The target is a UspA domain-containing protein from the Terrabacteria group.

Target sequence: MTDSDAKPVVVVGVDGSQSSKDALRWAANYAELTGAEIRAVISYKTELLITSSPNAGLAAQARETVEEAISDVLGAEPSVSVTSDVVGGHPAQVLVEASRSADLLVVGSRGHGAFVGMFLGSVSNHCVHHAKCPVLVIHHDDDHV

Starting minibinder sequence: EPLYRFEDEDGNAIIVARYDPNVLTASLYDDKDKPPAIFFLKKENFDEDGRKKVREILKFLAIYLKKLRQ

Here is the predicted structure of the unmutated complex.
């Protein structure tokens, strides 16, 4: 009937920074108006050294971060379709891969620890060059605080 | 060095510029501060459908920014 009328899929990169929460807030507003589905994607670094520390602890921390971001931005019972995805790997590569299934990738201009004054952090810069869908970069202006 | 400048139906000025040889940016015109958001798309996708996508995304960006000014 209308299988080709599937709702847009918006992937949002989340790392808990205010910039990534602003990206999620834009996506929520967009989804309320368009019916888009939001995939909030967070990555965690897998340990490659001799430590046998299970990646489950890192994944659990990442899960907590993304769920807190969703709760902070969208509330405990979001009115829009939002799911979260916790993926091990380098954040830029994880987001590029997630973009293959998305109509739009939304990221903050910088993540945690980026210097004020830099326009794009390394993750967002990689995404704008390599993502498989268009990329919207949301800049949080810390200068107003 | 903008490649194009046009207005949407709500009067928002849209600036399209080259980011690098393969990537374009689109943003709402604001000559005072850093842009609050920038939309990136591949140059090869800046055809009729790509221009429509730019208008759509920046329309929703303008709506979002108006809510933030409250």
């Amino acid at each position: 009937m209308t299988d080709s009328d599937a709702k847009p899929v918006v992937v949002v990169g989340v790392d808990g920074s205010q910039s990534s929460k602003d990206a999620l807030r834009w996506a929520a507003n967009y989804a309320e108006l368009t019916g888009a589905e939001i995939r909030a994607v967070i990555s965690y670094k897998t340990e490659l050294l001799i430590t046998s520390s299970p990646n489950a602890g890192l994944a659990a921390q990442a899960r907590e971060t993304v769920e807190e971001a969703i709760s902070d931005v969208l509330g405990a019972e979001p009115s829009v379709s939002v799911t979260s995805d916790v993926v091990g790997g380098h954040p830029a590569q994880v987001l590029v891969e997630a973009s293959r299934s998305a109509d739009l990738l939304v990221v903050g201009s910088r993540g945690h620890g980026a210097f004020v004054g830099m326009f794009l952090g390394s993750v967002s810069n990689h995404c704008v060059h390599h993502a498989k869908c268009p990329v919207l970069v949301i800049h949080h202006d810390d200068d107003h605080v | 060095e903008p490649l194009y400048r046009f207005e949407d139906e709500d009067g928002n000025a849209i600036i399209v510029a080259r980011y690098d040889p393969n990537v374009l940016t689109a943003s709402l015109y604001d000559d005072k501060d850093k842009p609050p958001a920038i939309f990136f798309l591949k140059k090869e996708n800046f055809d009729e459908d790509g221009r429509k996508k730019v208008r759509e995304i920046l329309k929703f960006l303008a709506i979002y920014l108006k809510k933030l000014r409250q």

All structures and outcomes here were computed, and none was measured.

## Step 1: I57D and L61Y

Bearing I57D and L61Y, the binder was predicted to bind far less strongly than the starting design. No reliable pose emerged. Both positions lay on the binder's helix, where I57 had packed against target W26, Y30 and L136, and L61 had grazed W26. Burying a charge there was probably costly, though the bulkier tyrosine may have contributed.

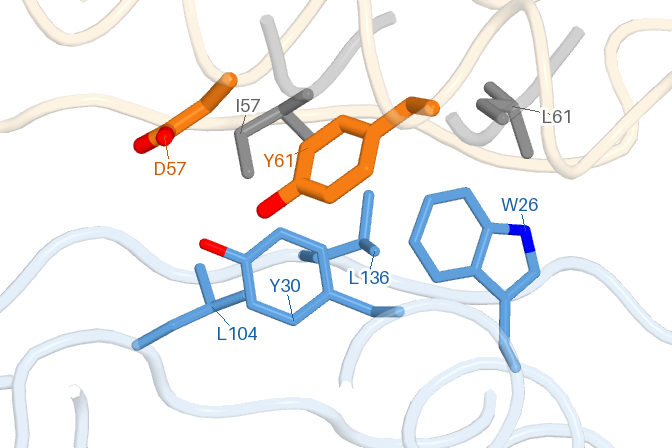
I57D and L61Y with target W26, Y30, L104 and L136, showing old side chains in gray, new ones in orange and target residues in blue. The close-ups each come from a single predicted structure, whose polar contacts are dashed; only those that persist from model to model count as bonds in the text.

## Step 2: V23I, L41I and I63F

Together, V23I, L41I and I63F lowered predicted affinity. Loop residue I23 packed more closely on target V128 and H129, strand residue I41 did so on P134, and helix residue F63 still met L33. Binder F39 lost target V135, but the contacts did not clearly explain the decline.

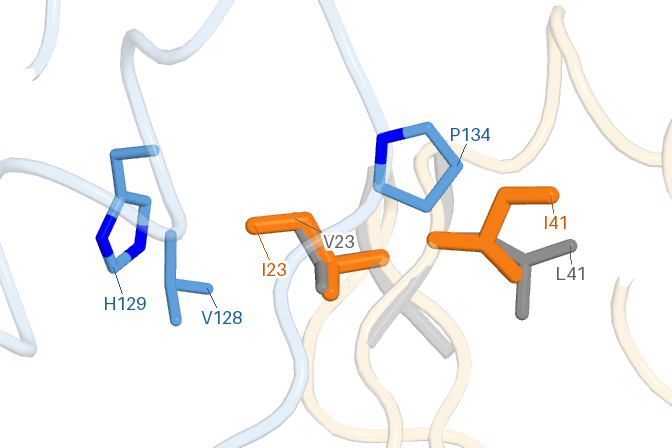
V23I and L41I with target V128, H129 and P134.

## Step 3: I38E

Predicted affinity after I38E stood far below that of the running best. Position 38, on the binder's fourth strand, kept its backbone hydrogen bonding with target V137 but traded packing on F119 for a hydrogen bond to H139. Binder F39, K42 and I63 also lost contacts. In this setting, the polar contact apparently could not replace the hydrophobic one.

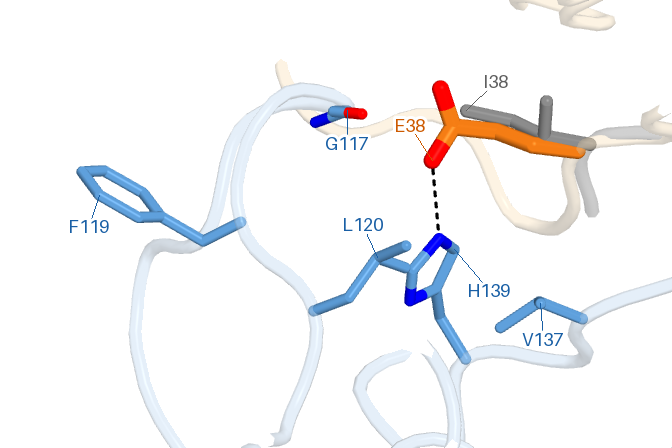
I38E with target F119, V137 and H139.

## Step 4: F39W and K53E

With F39W and K53E, expected affinity fell sharply, and no dependable pose was found. Strand residue F39 had rested on target L104, P134, V135 and L136, while helix residue K53 lay near D103 and P134. Tryptophan may have been too large, or glutamate may have repelled D103.

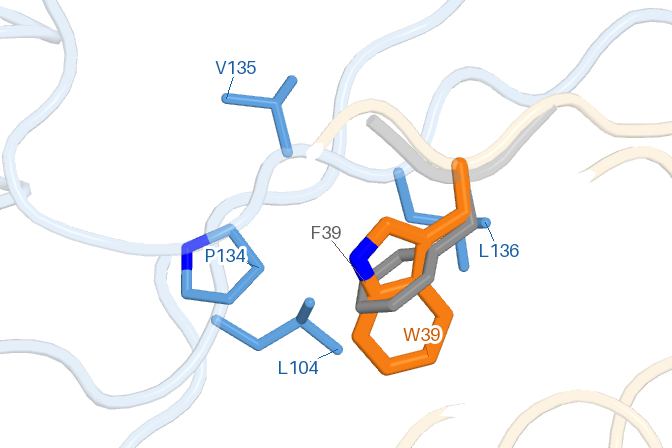
F39W with target L104, P134, V135 and L136.

## Step 5: P36I

Bearing P36I, the binder was predicted to bind more strongly, and it became the running best. Isoleucine kept this strand position's backbone hydrogen bonding with target H139 and added packing on W26, which binder L28 and A37 now also met. Binder I38 shifted from target F119 to M118, while Y19 and D20 lost hydrogen bonds to target N125 and H129. Better burial of W26 plausibly outweighed those losses.

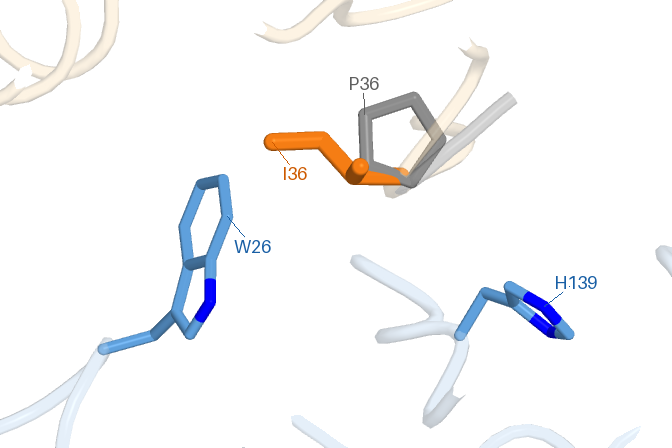
P36I with target W26 and H139.

## Step 6: L28G and I63Q

The pair L28G and I63Q greatly lowered predicted affinity and left no credible pose. L28, on the binder's third strand, had covered target W26 and L136, and I63 had packed on target L33. Both mutations removed hydrophobic surface, and glycine may also have loosened the strand.

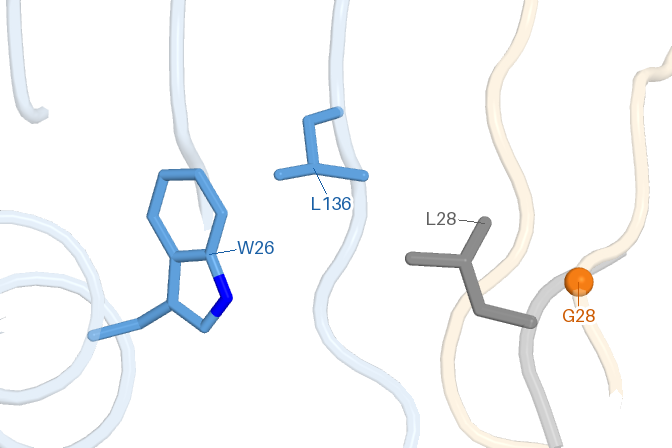
L28G with target W26 and L136.

## Step 7: I38E, G50N and F60A

Predicted affinity after I38E, G50N and F60A stood above that of the running best, and all three were carried forward. E38 stayed paired with the backbone of target V137 and packed on H139 instead of M118. On the binder's helix, N50 made no lasting target contact, A60 kept target Y30 but released L33 and T34, and Y64 lost its hydrogen bond to target N29.

The contacts did not explain the gain. I38E alone had been strongly disfavored in step 3, so its effect may have depended on P36I, or its companions may have offset it.

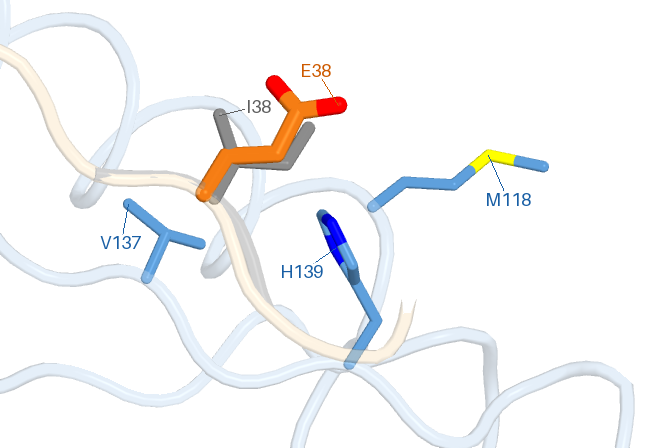
I38E with target M118, V137 and H139.

## Step 8: K52R

With K52R, expected affinity held about steady, and the running best was retained. Neither side chain at this helix position made a persistent target contact, and the charge was conserved.

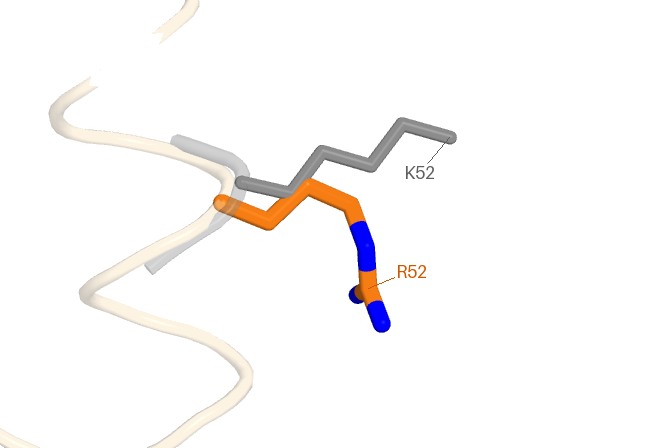
K52R, with no target residue close enough to draw.

## Step 9: I57V

Bearing I57V, the binder was predicted to bind far less strongly. I57 had packed on target Y30 and L104, which valine, one carbon smaller, only grazed. Binder L61 also lost target W26, although Y64 gained contacts with target N29 and L33. This hydrophobic site seemed to need isoleucine's full reach.

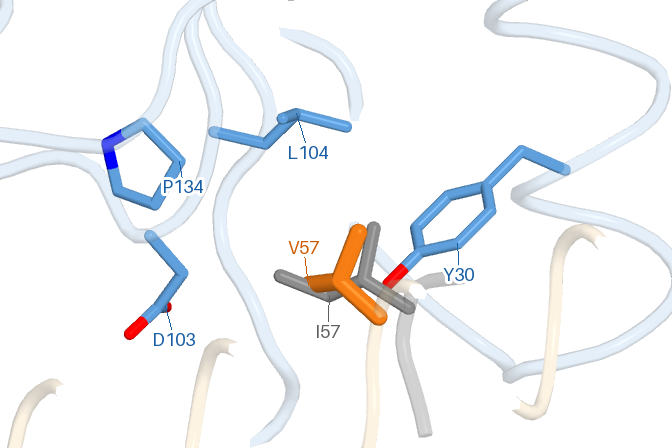
I57V with target Y30, D103, L104 and P134.

## Step 10: L28K, E38V and F40M

Combining L28K, E38V and F40M sharply reduced predicted affinity, with no trustworthy pose. Lysine put a charge where L28 had covered target W26 and L136. Valine replaced the side chain lying on target H139, and methionine replaced a ring packed on target V128 and V137. Any of these strand mutations could have been responsible.

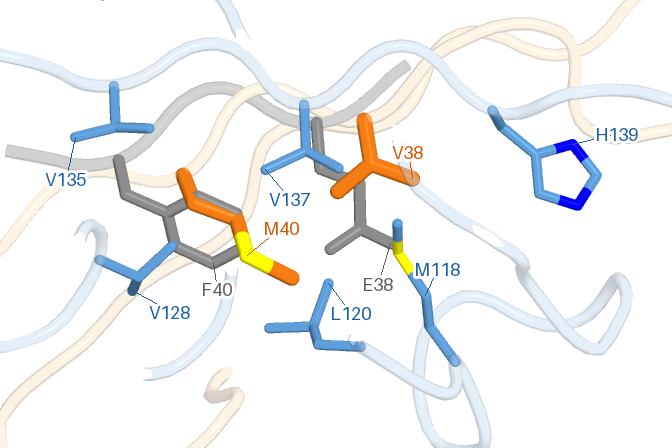
F40M and E38V with target M118, V128, V135, V137 and H139.

## Step 11: P21D and V23G

Predicted affinity after P21D and V23G stood above that of the running best, and both were kept. Neither loop position held a steady target contact before or after, but binder F39 gained packing on target L136. A more flexible loop may have helped the binder settle, though the contacts offered little explanation.

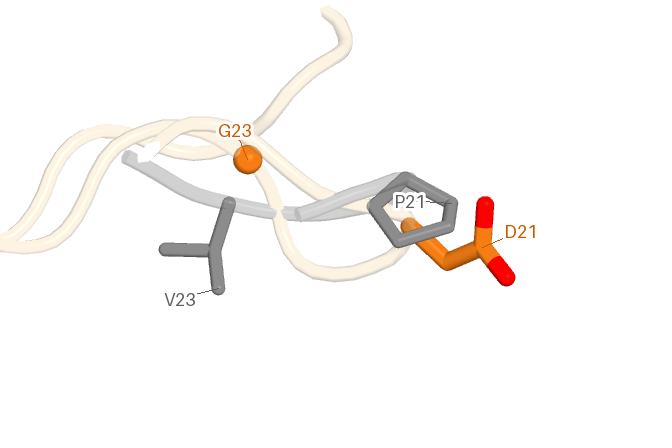
P21D and V23G, with no target residue close enough to draw.

## Step 12: A37S, L41V and A60G

With A37S, L41V and A60G, expected affinity fell. On the binder's strand, S37 kept target I138 but lost W26, and V41 kept P134 but lost C133. Helix residue G60 merely brushed target Y30 and L33. Binder Y64 regained its hydrogen bond to target N29, which apparently did not make up for the thinner packing.

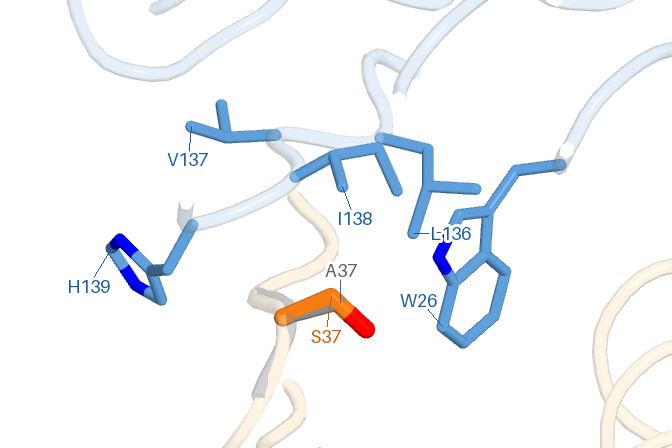
A37S with target W26, L136 and I138.

## Step 13: K42W and L61M

Bearing K42W and L61M, the binder was predicted to bind less strongly. Loop residue K42 had packed on target H129 and hydrogen-bonded to its backbone, whereas tryptophan scarcely reached it. M61 kept target W26, Y30 and L136 and added L104. Binder A37 lost target W26, while Y64 again bonded to N29. Losing the lysine contacts was a plausible cause, but was not tested alone.

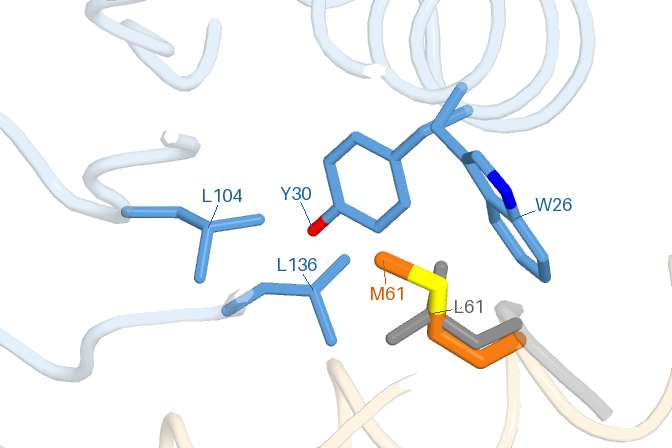
L61M with target W26, Y30, L104 and L136.

## Step 14: F39L, L41F and L61P

Together, F39L, L41F and L61P greatly lowered predicted affinity. L39 lost target P134, F41 lost C133, and P61 kept W26 but lost Y30 and L136. Binder L28 and I57 also parted from target L136 and Y30, respectively. Proline may have distorted the helix, compounding poorer packing along the strand.

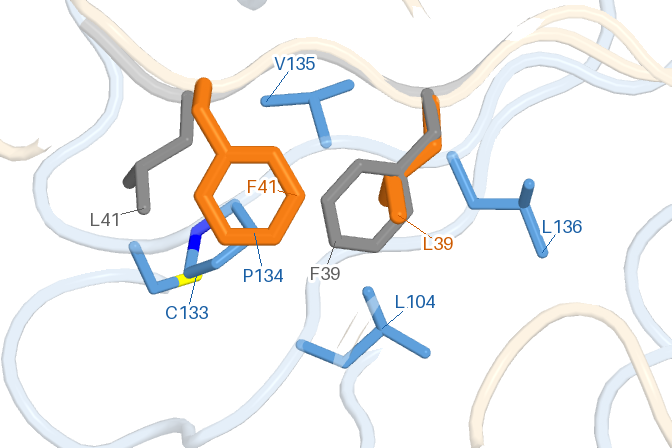
F39L and L41F with target L104, C133, P134 and L136.

## Step 15: I36V and E44Q

Predicted affinity after I36V and E44Q stood about level with that of the running best, and neither was kept. V36 preserved both the packing on target W26 and the backbone pairing with H139, suggesting that either branched side chain sufficed. Loop position 44 made no lasting target contact either way.

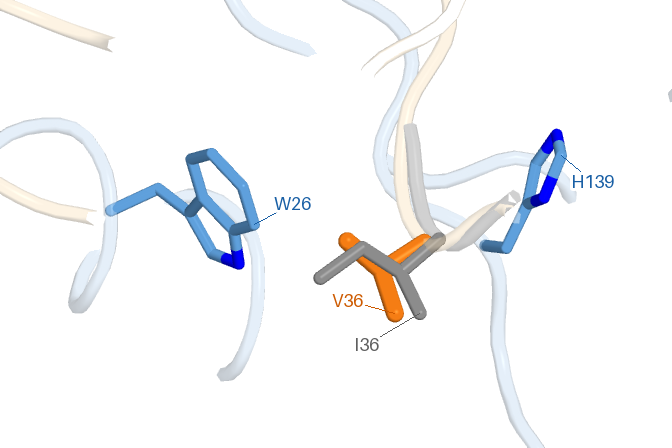
I36V with target W26 and H139.

## Step 16: L28A

With L28A, expected affinity fell. Alanine no longer held target W26 or L136, both of which leucine had covered. This single mutation supported the inference that lost packing at position 28 had contributed to the declines in steps 6 and 10.

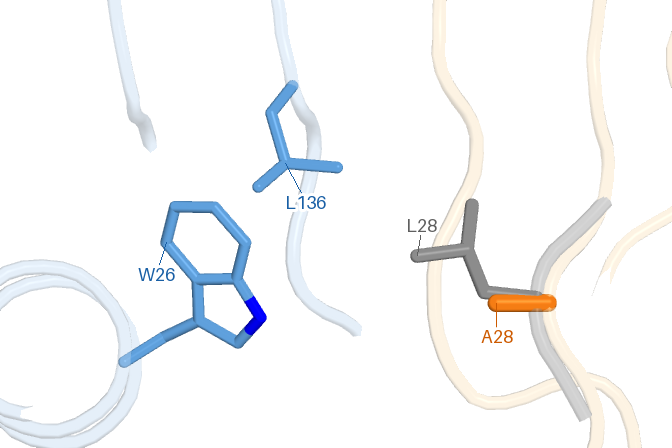
L28A with target W26 and L136.

## The final design

The best design came from step 11 and carried P21D, V23G, P36I, I38E, G50N and F60A. It had a confidently modelled interface and far stronger predicted binding than the start.

Final sequence: EPLYRFEDEDGNAIIVARYDDNGLTASLYDDKDKPIAEFFLKKENFDEDNRKKVREILKALAIYLKKLRQ

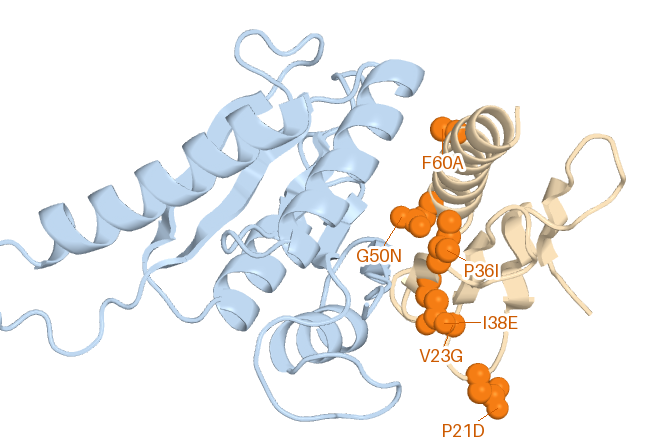
The final complex, with the target pale blue, the binder pale orange and side chains that differ from the start as orange spheres.

## What the target wants

The predictions favored a strand paired with the target's own, through the backbones of binder positions 36, 38 and 40 and target H139, V137 and V135. They also favored hydrophobic cover over target W26, Y30, L104 and L136. The clearest preferences were leucine at binder position 28, isoleucine at 57, and isoleucine or valine at 36. Position 38 depended on context.

Evidence from combined mutations supported keeping binder A37, F39, F40, L41 and L61 for packing, and K42 against target H129. The final model also held salt bridges from binder K34 and K53 to target D141 and D103, whose value was not isolated.

The predictions argued against shortening binder L28 or I57 and, less directly, against charges at those positions or proline at 61. Added contacts alone, including the hydrogen bond from binder Y64 to target N29, did not reliably signal higher predicted affinity.